The target is a nuclear transport factor 2 family protein from Thermoleophilia.

Target sequence: MAGKSDVLRERYQQFSQGDLEGALSNWSDDFTWEGGDSEDMPGGGTHEGKDKAVQVLQQAVGAWDEFKLFADEFFEDGDTVVVLGHTEVKKGDQTAKLPVVHVWRFRGDEEVCRLQILTDTLQGARILGRA

Starting nanobody, numbered sequentially along the chain: EVQLVESGGGLVQPGGSLRLSCTTSTSLILFKLLGWYRQAPGKQRELVASIDALNKTDYADSMKGRFTISRDNARNTVFLEMNNLTTEDTAVYYCNAIMVGLRGGSEDYWGQGTQVTVSS

Backbone model:
Amino acid sequence: MAGKSDVLRERYQQFSQGDLEGALSNWSDDFTWEGGDSEDMPGGGTHEGKDKAVQVLQQAVGAWDEFKLFADEFFEDGDTVVVLGHTEVKKGDQTAKLPVVHVWRFRGDEEVCRLQILTDTLQGARILGRA
Amino acid sequence: EVQLVESGGGLVQPGGSLRLSCTTSTSLILFKLLGWYRQAPGKQRELVASIDALNKTDYADSMKGRFTISRDNARNTVFLEMNNLTTEDTAVYYCNAIMVGLRGGSEDYWGQGTQVTVSS
Repeated sequence: MAGKSDVLRERYQQFSQGDLEGALSNWSDDFTWEGGDSEDMPGGGTHEGKDKAVQVLQQAVGAWDEFKLFADEFFEDGDTVVVLGHTEVKKGDQTAKLPVVHVWRFRGDEEVCRLQILTDTLQGARILGRA
Repeated sequence: EVQLVESGGGLVQPGGSLRLSCTTSTSLILFKLLGWYRQAPGKQRELVASIDALNKTDYADSMKGRFTISRDNARNTVFLEMNNLTTEDTAVYYCNAIMVGLRGGSEDYWGQGTQVTVSS
């Protein structure tokens, strides 16, 4: 069985294929979403519980006309995996490539209980909120 | 911009089966809840079945065991399989989708409805 990074690679692939059930299958019931942006931005704020986190994810993706997520590099240390990547987004005739960092906290070898997201909040906010 | 189009309704005899389809203009994974409602003449619209983005289903008590909601994300389509139909199932059936609003709250979308008639 592959390590924690390979578990996440499979989940990112499921997400890219639109398989949300698969992509979130290893999220704990008490999963915490830490969006890093303010709560009034799509995907922002801290939300506890898998049900709330799913809604926040849907809000974050649905804010865009097109959204693609790329997990480029994985760094594993203990129960933590840091993923460096980017999103390619479109709103109207505006497109952008936004850098993103995902920090995952594992509980055991498979289950994740926390995701912290760091991204270029200013560029995203300008495209979504200032238009 | 979000559009829901129902199909599959029609006339069926008691004890028969129908499959309703609802095709959306938006990826199904973006809806926190998808569902079917129905409204018979002179009655209030009532929930038949719902399904969330993780395939968790819920059914009105009277439909349990006879109706099955499902979805196909690749085709942006939600289904309602209806079995052992009776005349009490005669109604207009509506597809419903609920999206999380960008600034909070919920945004409800409805199809135009499809008629199901159960009669001898």

Every structure and outcome here reflects a computed view of the interface; none was measured in a laboratory.

## Candidate 1: A53V

Binder A53, in CDR2, only grazes target L20, E21 and Q58. With A53V, predicted binding is essentially unchanged, and the starting design remains the baseline. Valine rests against target L20 and Q58, but binder N55 stops packing against target E21, which may cancel any benefit.

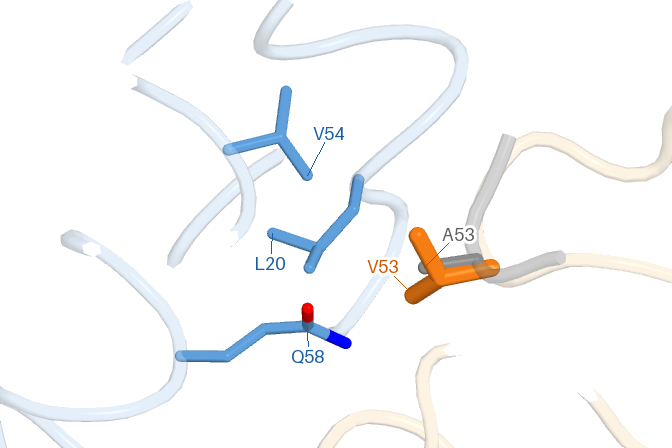
A53V beside target L20, V54 and Q58, with the old side chain gray, the new one orange and target residues blue. Each close-up shows one of several predicted models, with close polar atoms joined by dashes; the text goes by what most predictions agree on, which may be fewer bonds.

## Candidate 2: I29L+A53G+L54S

Binder I29, in CDR1, lies against target G18 and L20, with a backbone hydrogen bond to Q58. Binder L54 covers target L20 and L24, with A53 alongside. The mutations bring a large predicted loss, and the complex cannot be modelled reliably. Stripping nonpolar surface from around target L20 is a plausible cause.

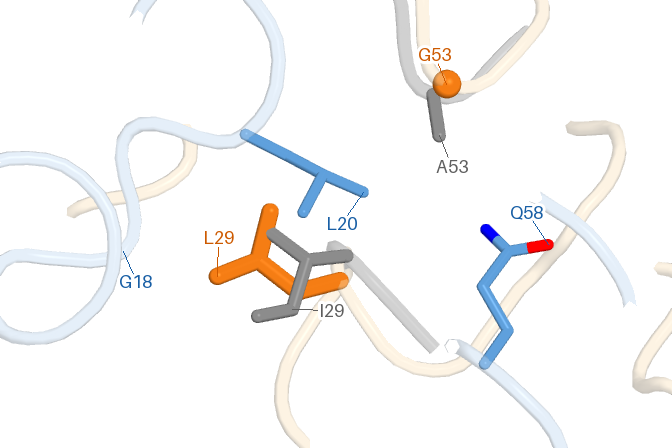
I29L and A53G, overlaid on the baseline pose, near target G18, L20 and Q58.

## Candidate 3: L54D+N55Y+V100K

Binder L54 contacts target L20 and L24, N55 hydrogen-bonds to target E21, and V100 in CDR3 meets target Q55 and Q59. The modelled interaction gets much weaker, with no dependable placement. Aspartate may suit the leucine patch poorly, and tyrosine may disrupt the bond to E21.

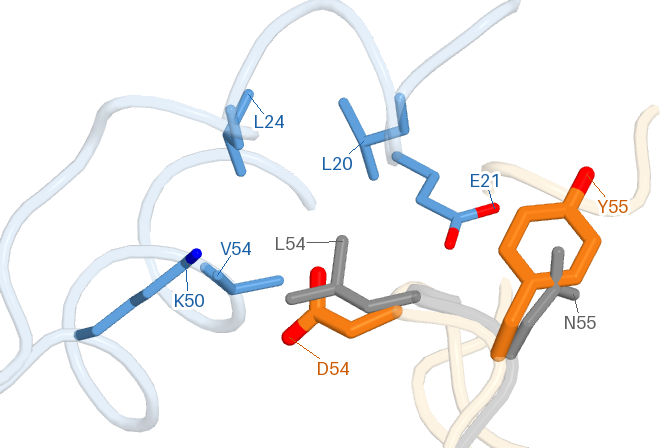
L54D and N55Y, overlaid on the baseline pose, near target L20, E21 and L24.

## Candidate 4: I29L+L30I+G101I

Binder I29 touches target G18 and L20, L30 touches target V61 and G62, and the G101 backbone bonds to target Q59. Predicted binding stays level, so the baseline stands. Binder L29 shifts to target V61, I30 keeps the same partners, and L102 leaves target A63. The backbone bonds to Q58 and Q59 survive, perhaps explaining the tolerance.

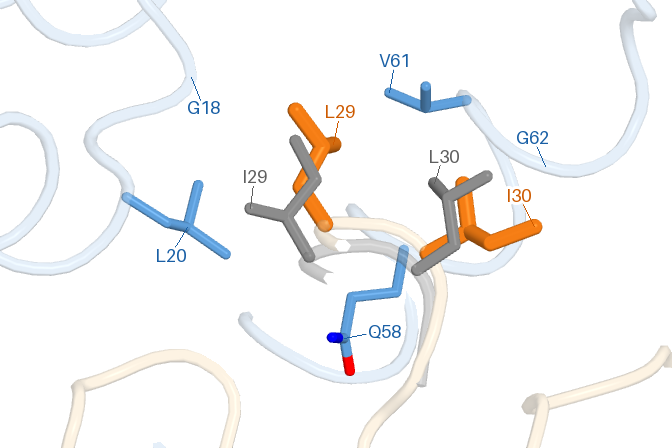
I29L and L30I with target G18, L20, Q58, V61 and G62.

## Candidate 5: F31M+L54G+L102S

Binder F31 bonds through its backbone to target Q58, and L54 covers target L20 and L24. Binder L102 contacts target A63 and makes a backbone bond to Q59. There is no clear predicted change, and the baseline is kept. The nanobody docks differently, however: S102 hydrogen-bonds to the target F15 backbone and touches F15 and L20, while M31 and G54 contribute little contact. This says little about tolerance in the original pose.

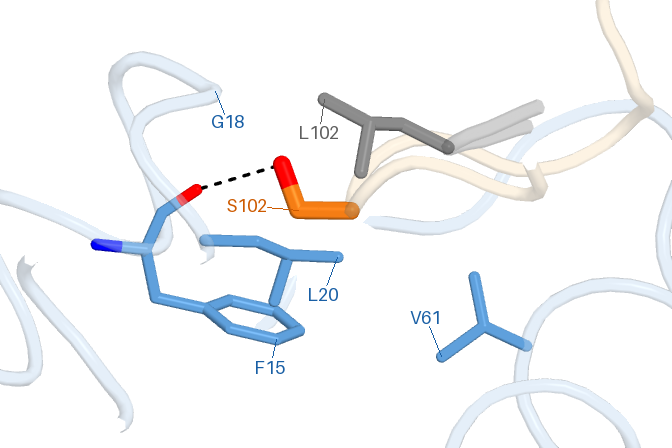
L102S near target F15, G18, L20 and V61, with the old binder overlaid on the new pose.

## Candidate 6: F31M+K32Y+A53S

Binder F31 makes its backbone bond to target Q58, K32 skims target Q55 and Q58, and A53 sits at the edge of target L20. Together the mutations are predicted to weaken binding greatly, leaving the placement uncertain. The old contacts offer no clear explanation.

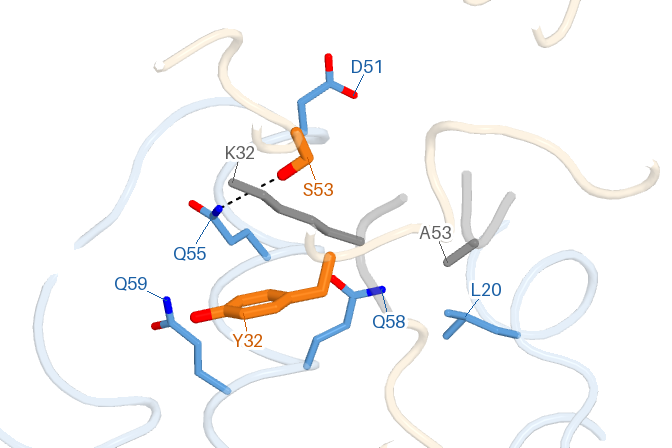
K32Y and A53S with target L20, Q55, Q58 and Q59.

## Candidate 7: V100L+G101R+L102Y

Binder V100 lies against target Q55 and Q59. The G101 and L102 backbones both bond to Q59, and L102 also touches target A63. The result is a predicted gain, and this candidate becomes the baseline. Binder L100 keeps both glutamines, while R101 makes only glancing contact. Binder Y102 reaches target E39, M41, P42 and R130 and hydrogen-bonds to the E39 backbone. Its broad ring and hydroxyl plausibly suit this mixed polar and nonpolar surface, though no mutation is isolated.

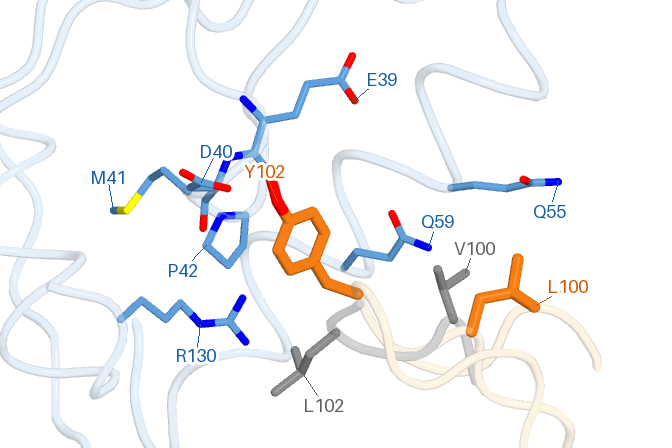
L102Y and V100L with target E39, M41, P42, Q55, Q59 and R130.

## Candidate 8: L33P+L34M+A53V

Binder L33 and L34 have no consistent target partners, and A53 touches only lightly. A large predicted loss follows, without a trustworthy pose. Since A53V alone was neutral earlier, proline may be distorting the support for CDR1.

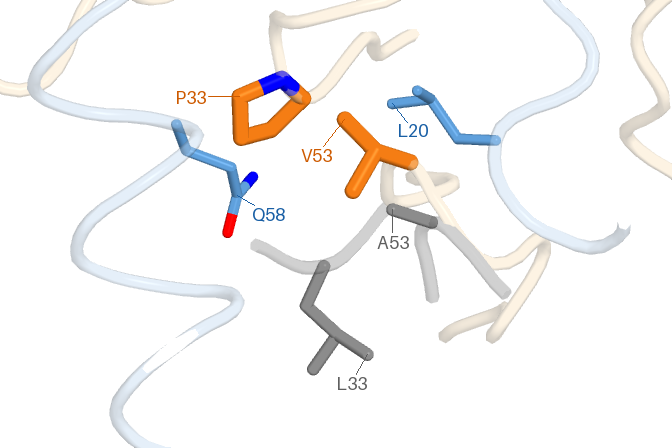
A53V and L33P with target L20 and Q58.

## Candidate 9: L34M+A53V+R103D

Binder L34 makes no lasting contact, and A53 brushes target L20, E21 and Q58. Binder R103 forms a salt bridge with target D40 but lies near the like-charged target R130. The modelled interaction gets weaker. Binder V53 meets target L20 and Q58, D103 finds no partner, and Y102 trades target E39 and M41 for Q59, to which the R101 backbone also bonds. This CDR3 rearrangement may be costly, but its cause is unresolved.

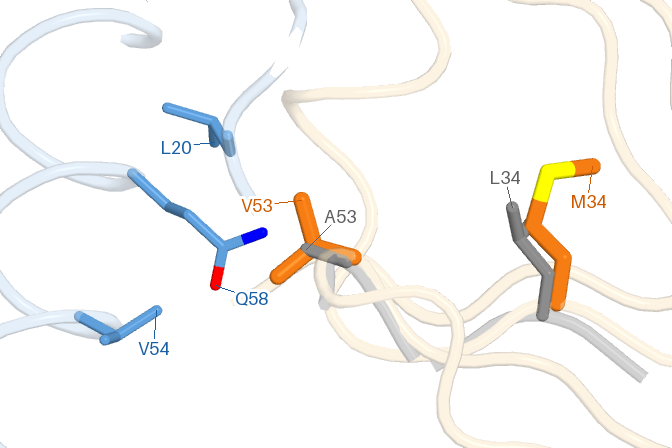
A53V and L34M with target L20, V54 and Q58.

## Candidate 10: I29V+F31W+L100E

Binder I29 touches target G18 and L20, the I29 and F31 backbones bond to target Q58, and L100 spans target Q55 and Q59. This set is predicted to weaken binding. Binder V29 and W31 preserve the old contacts, whereas E100 loses target Q55, a possible source of the decline.

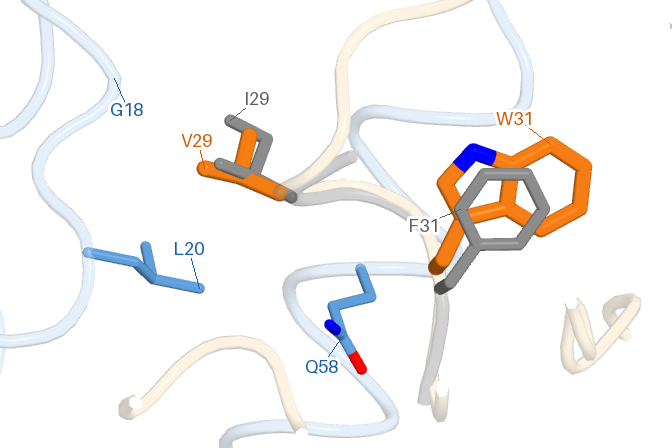
I29V and F31W with target G18, L20 and Q58.

## Candidate 11: L30A+M99K+E107I

Binder L30 rests on target V61 and G62, while M99 and E107 have no regular partners. The modelled interaction gets stronger, making this the new baseline. Binder K99 lies against target G62 and hydrogen-bonds to its backbone, A30 retains only light contact, and I107 stays unengaged. Binder I29 gains target F15 and V61, framework N73 reaches target G18, and Y102 releases target E39. The smaller alanine may let CDR1 settle and make room for lysine, but the contributions cannot be separated.

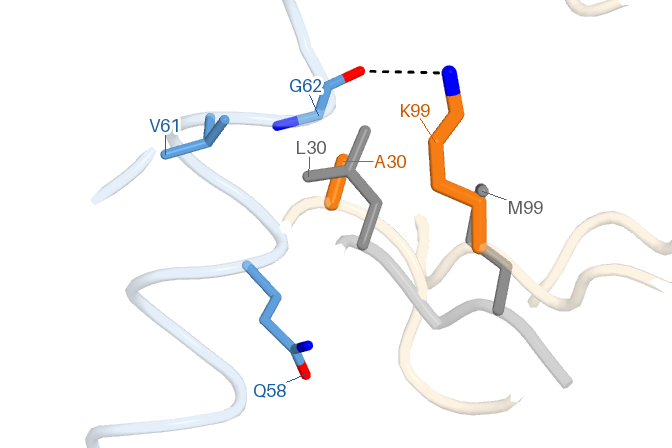
L30A and M99K with target Q58, V61 and G62.

## Candidate 12: L100D

Binder L100 sits against target Q55 and Q59. L100D leaves predicted binding about even and is not carried forward. Aspartate hydrogen-bonds to target Q55, which may compensate for the lost packing. Binder R103 also no longer lies close to target R130.

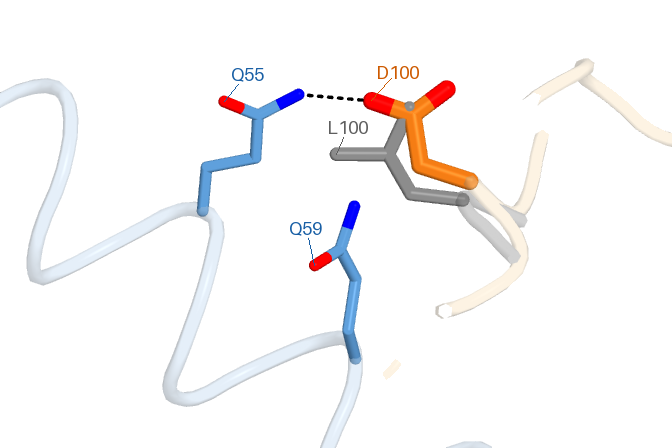
L100D with target Q55 and Q59.

## Candidate 13: I29F+A30P+L100V

Binder I29 contacts target F15, G18 and V61, A30 lightly touches target Q58, V61 and G62, and L100 spans the two target glutamines. The predicted loss is large. Binder F29 reaches target F15, L20, L57 and V61 and keeps its backbone bond to Q58, while P30 meets target G62 and V100 loses target Q55. Strain in CDR1 or the missing Q55 contact may outweigh the added packing.

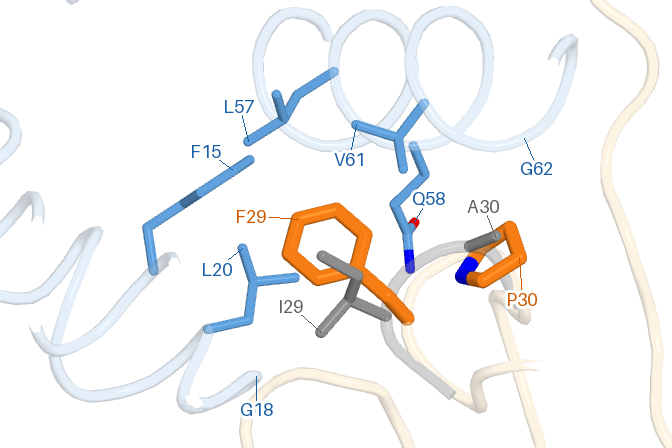
I29F and A30P with target F15, L20, L57, Q58, V61 and G62.

## Candidate 14: F31L+A53L+L54D

The binder F31 backbone bonds to target Q58, A53 borders target L20, and L54 rests on it. The combination is predicted to weaken binding sharply. Binder L31 keeps the bond and L53 meets target L20 and Q58, but D54 disengages. Binder L100 also loses target Q59, and Y102 loses target A63. A charge beside the leucine patch, or crowding at position 53, could unsettle the wider interface.

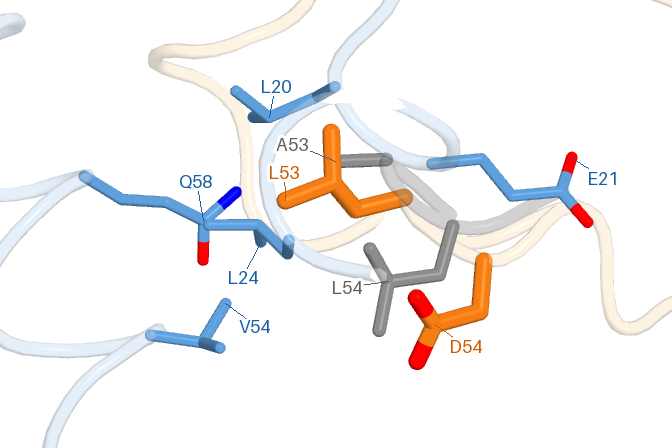
A53L and L54D with target L20, E21, L24 and Q58.

## Candidate 15: L100I

Binder L100 contacts target Q55 and Q59. Swapping it for its isomer gives a predicted loss. Isoleucine keeps Q59 but misses Q55, as valine did in candidate 13. Since aspartate retains Q55 and is tolerated, reaching that glutamine seems to matter more than hydrophobicity in this baseline.

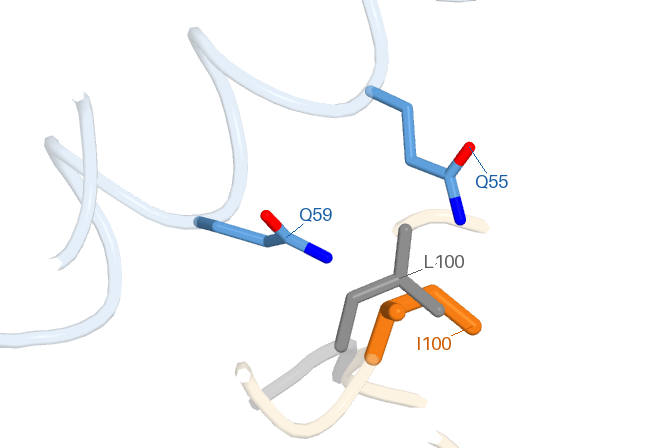
L100I with target Q55 and Q59.

## Candidate 16: I29T+F31R+L54F

Binder I29 lies against target F15, G18 and V61, F31 supplies a backbone bond to target Q58, and L54 touches target L20. The modelled interaction becomes far weaker, and no credible pose emerges. Polar and charged replacements may undermine CDR1, although the bulkier F54 could also contribute.

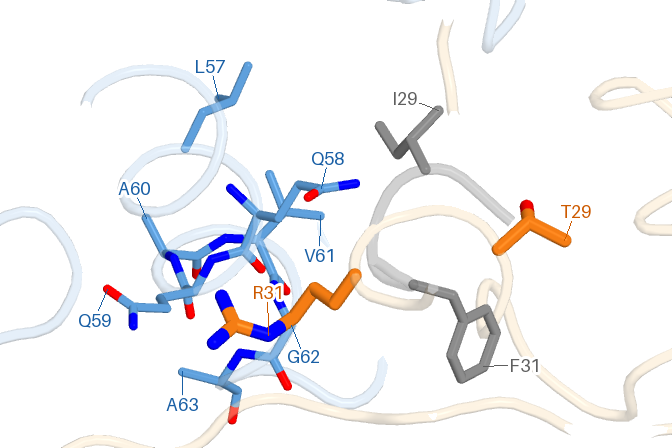
F31R and I29T, overlaid on the baseline pose, near target L57, Q58, V61 and G62.

## Candidate 17: R103D

Binder R103 pairs with target D40 while pressing against the positively charged target R130. R103D is predicted to strengthen binding and becomes the baseline. Aspartate only grazes target R130, which now hydrogen-bonds to binder Y102. Relief of charge repulsion probably outweighs the lost salt bridge. The loss in candidate 9 may therefore reflect its accompanying mutations or its earlier baseline.

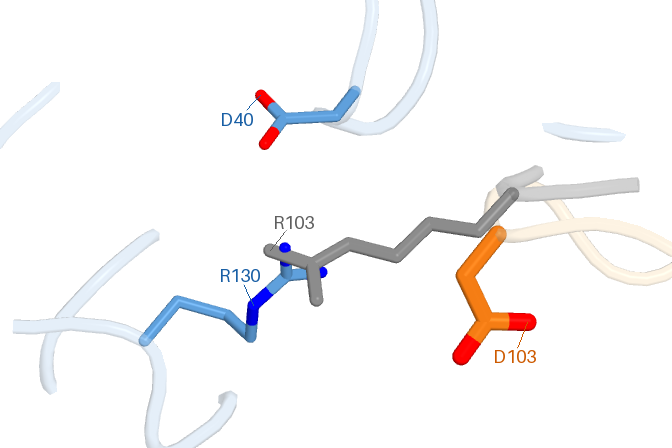
R103D with target D40 and R130.

## What the predictions favor

Candidate 17 is the best design, with a confidently modelled interface and a large predicted gain over the start. It carries L30A+M99K+V100L+G101R+L102Y+R103D+E107I.

Final sequence: EVQLVESGGGLVQPGGSLRLSCTTSTSLIAFKLLGWYRQAPGKQRELVASIDALNKTDYADSMKGRFTISRDNARNTVFLEMNNLTTEDTAVYYCNAIKLRYDGGSIDYWGQGTQVTVSS

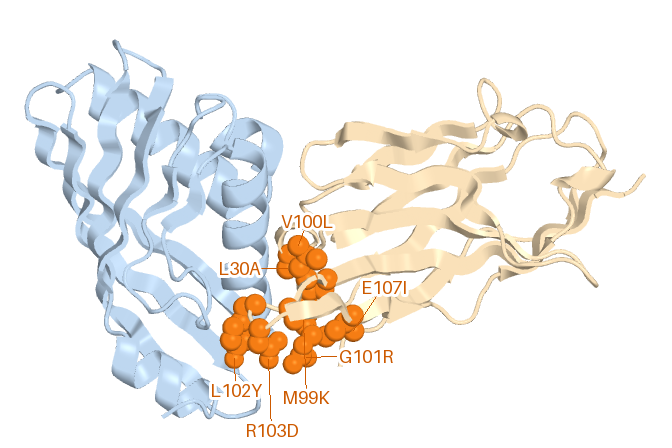
The final complex, with the target pale blue, the binder pale orange and the mutated side chains as orange spheres.

The predictions favor nonpolar cover for target F15 and L20, supplied by binder I29, A53 and L54. Polar contacts surround this patch: binder N55 bonds to target E21, N73 to the target G18 backbone, and the backbones of binder I29 and F31 to target Q58.

In CDR3, they favor a long hydrogen-bond donor at 99 for the target G62 backbone, accompanied by a small residue at 30. Position 100 needs to engage target Q55, through leucine packing or an aspartate hydrogen bond, while the backbone at 101 bonds to target Q59. Tyrosine at 102 covers target M41, P42, Q59 and A63 and bonds to R130. Most of these preferences come from grouped mutations, with only positions 53, 100 and 103 tested alone.

The clearest things to avoid are arginine at 103, beside target R130, and a residue at 100 that misses target Q55. Prolines in CDR1 and aspartate at 54 also look unfavorable, although they appear only in combinations.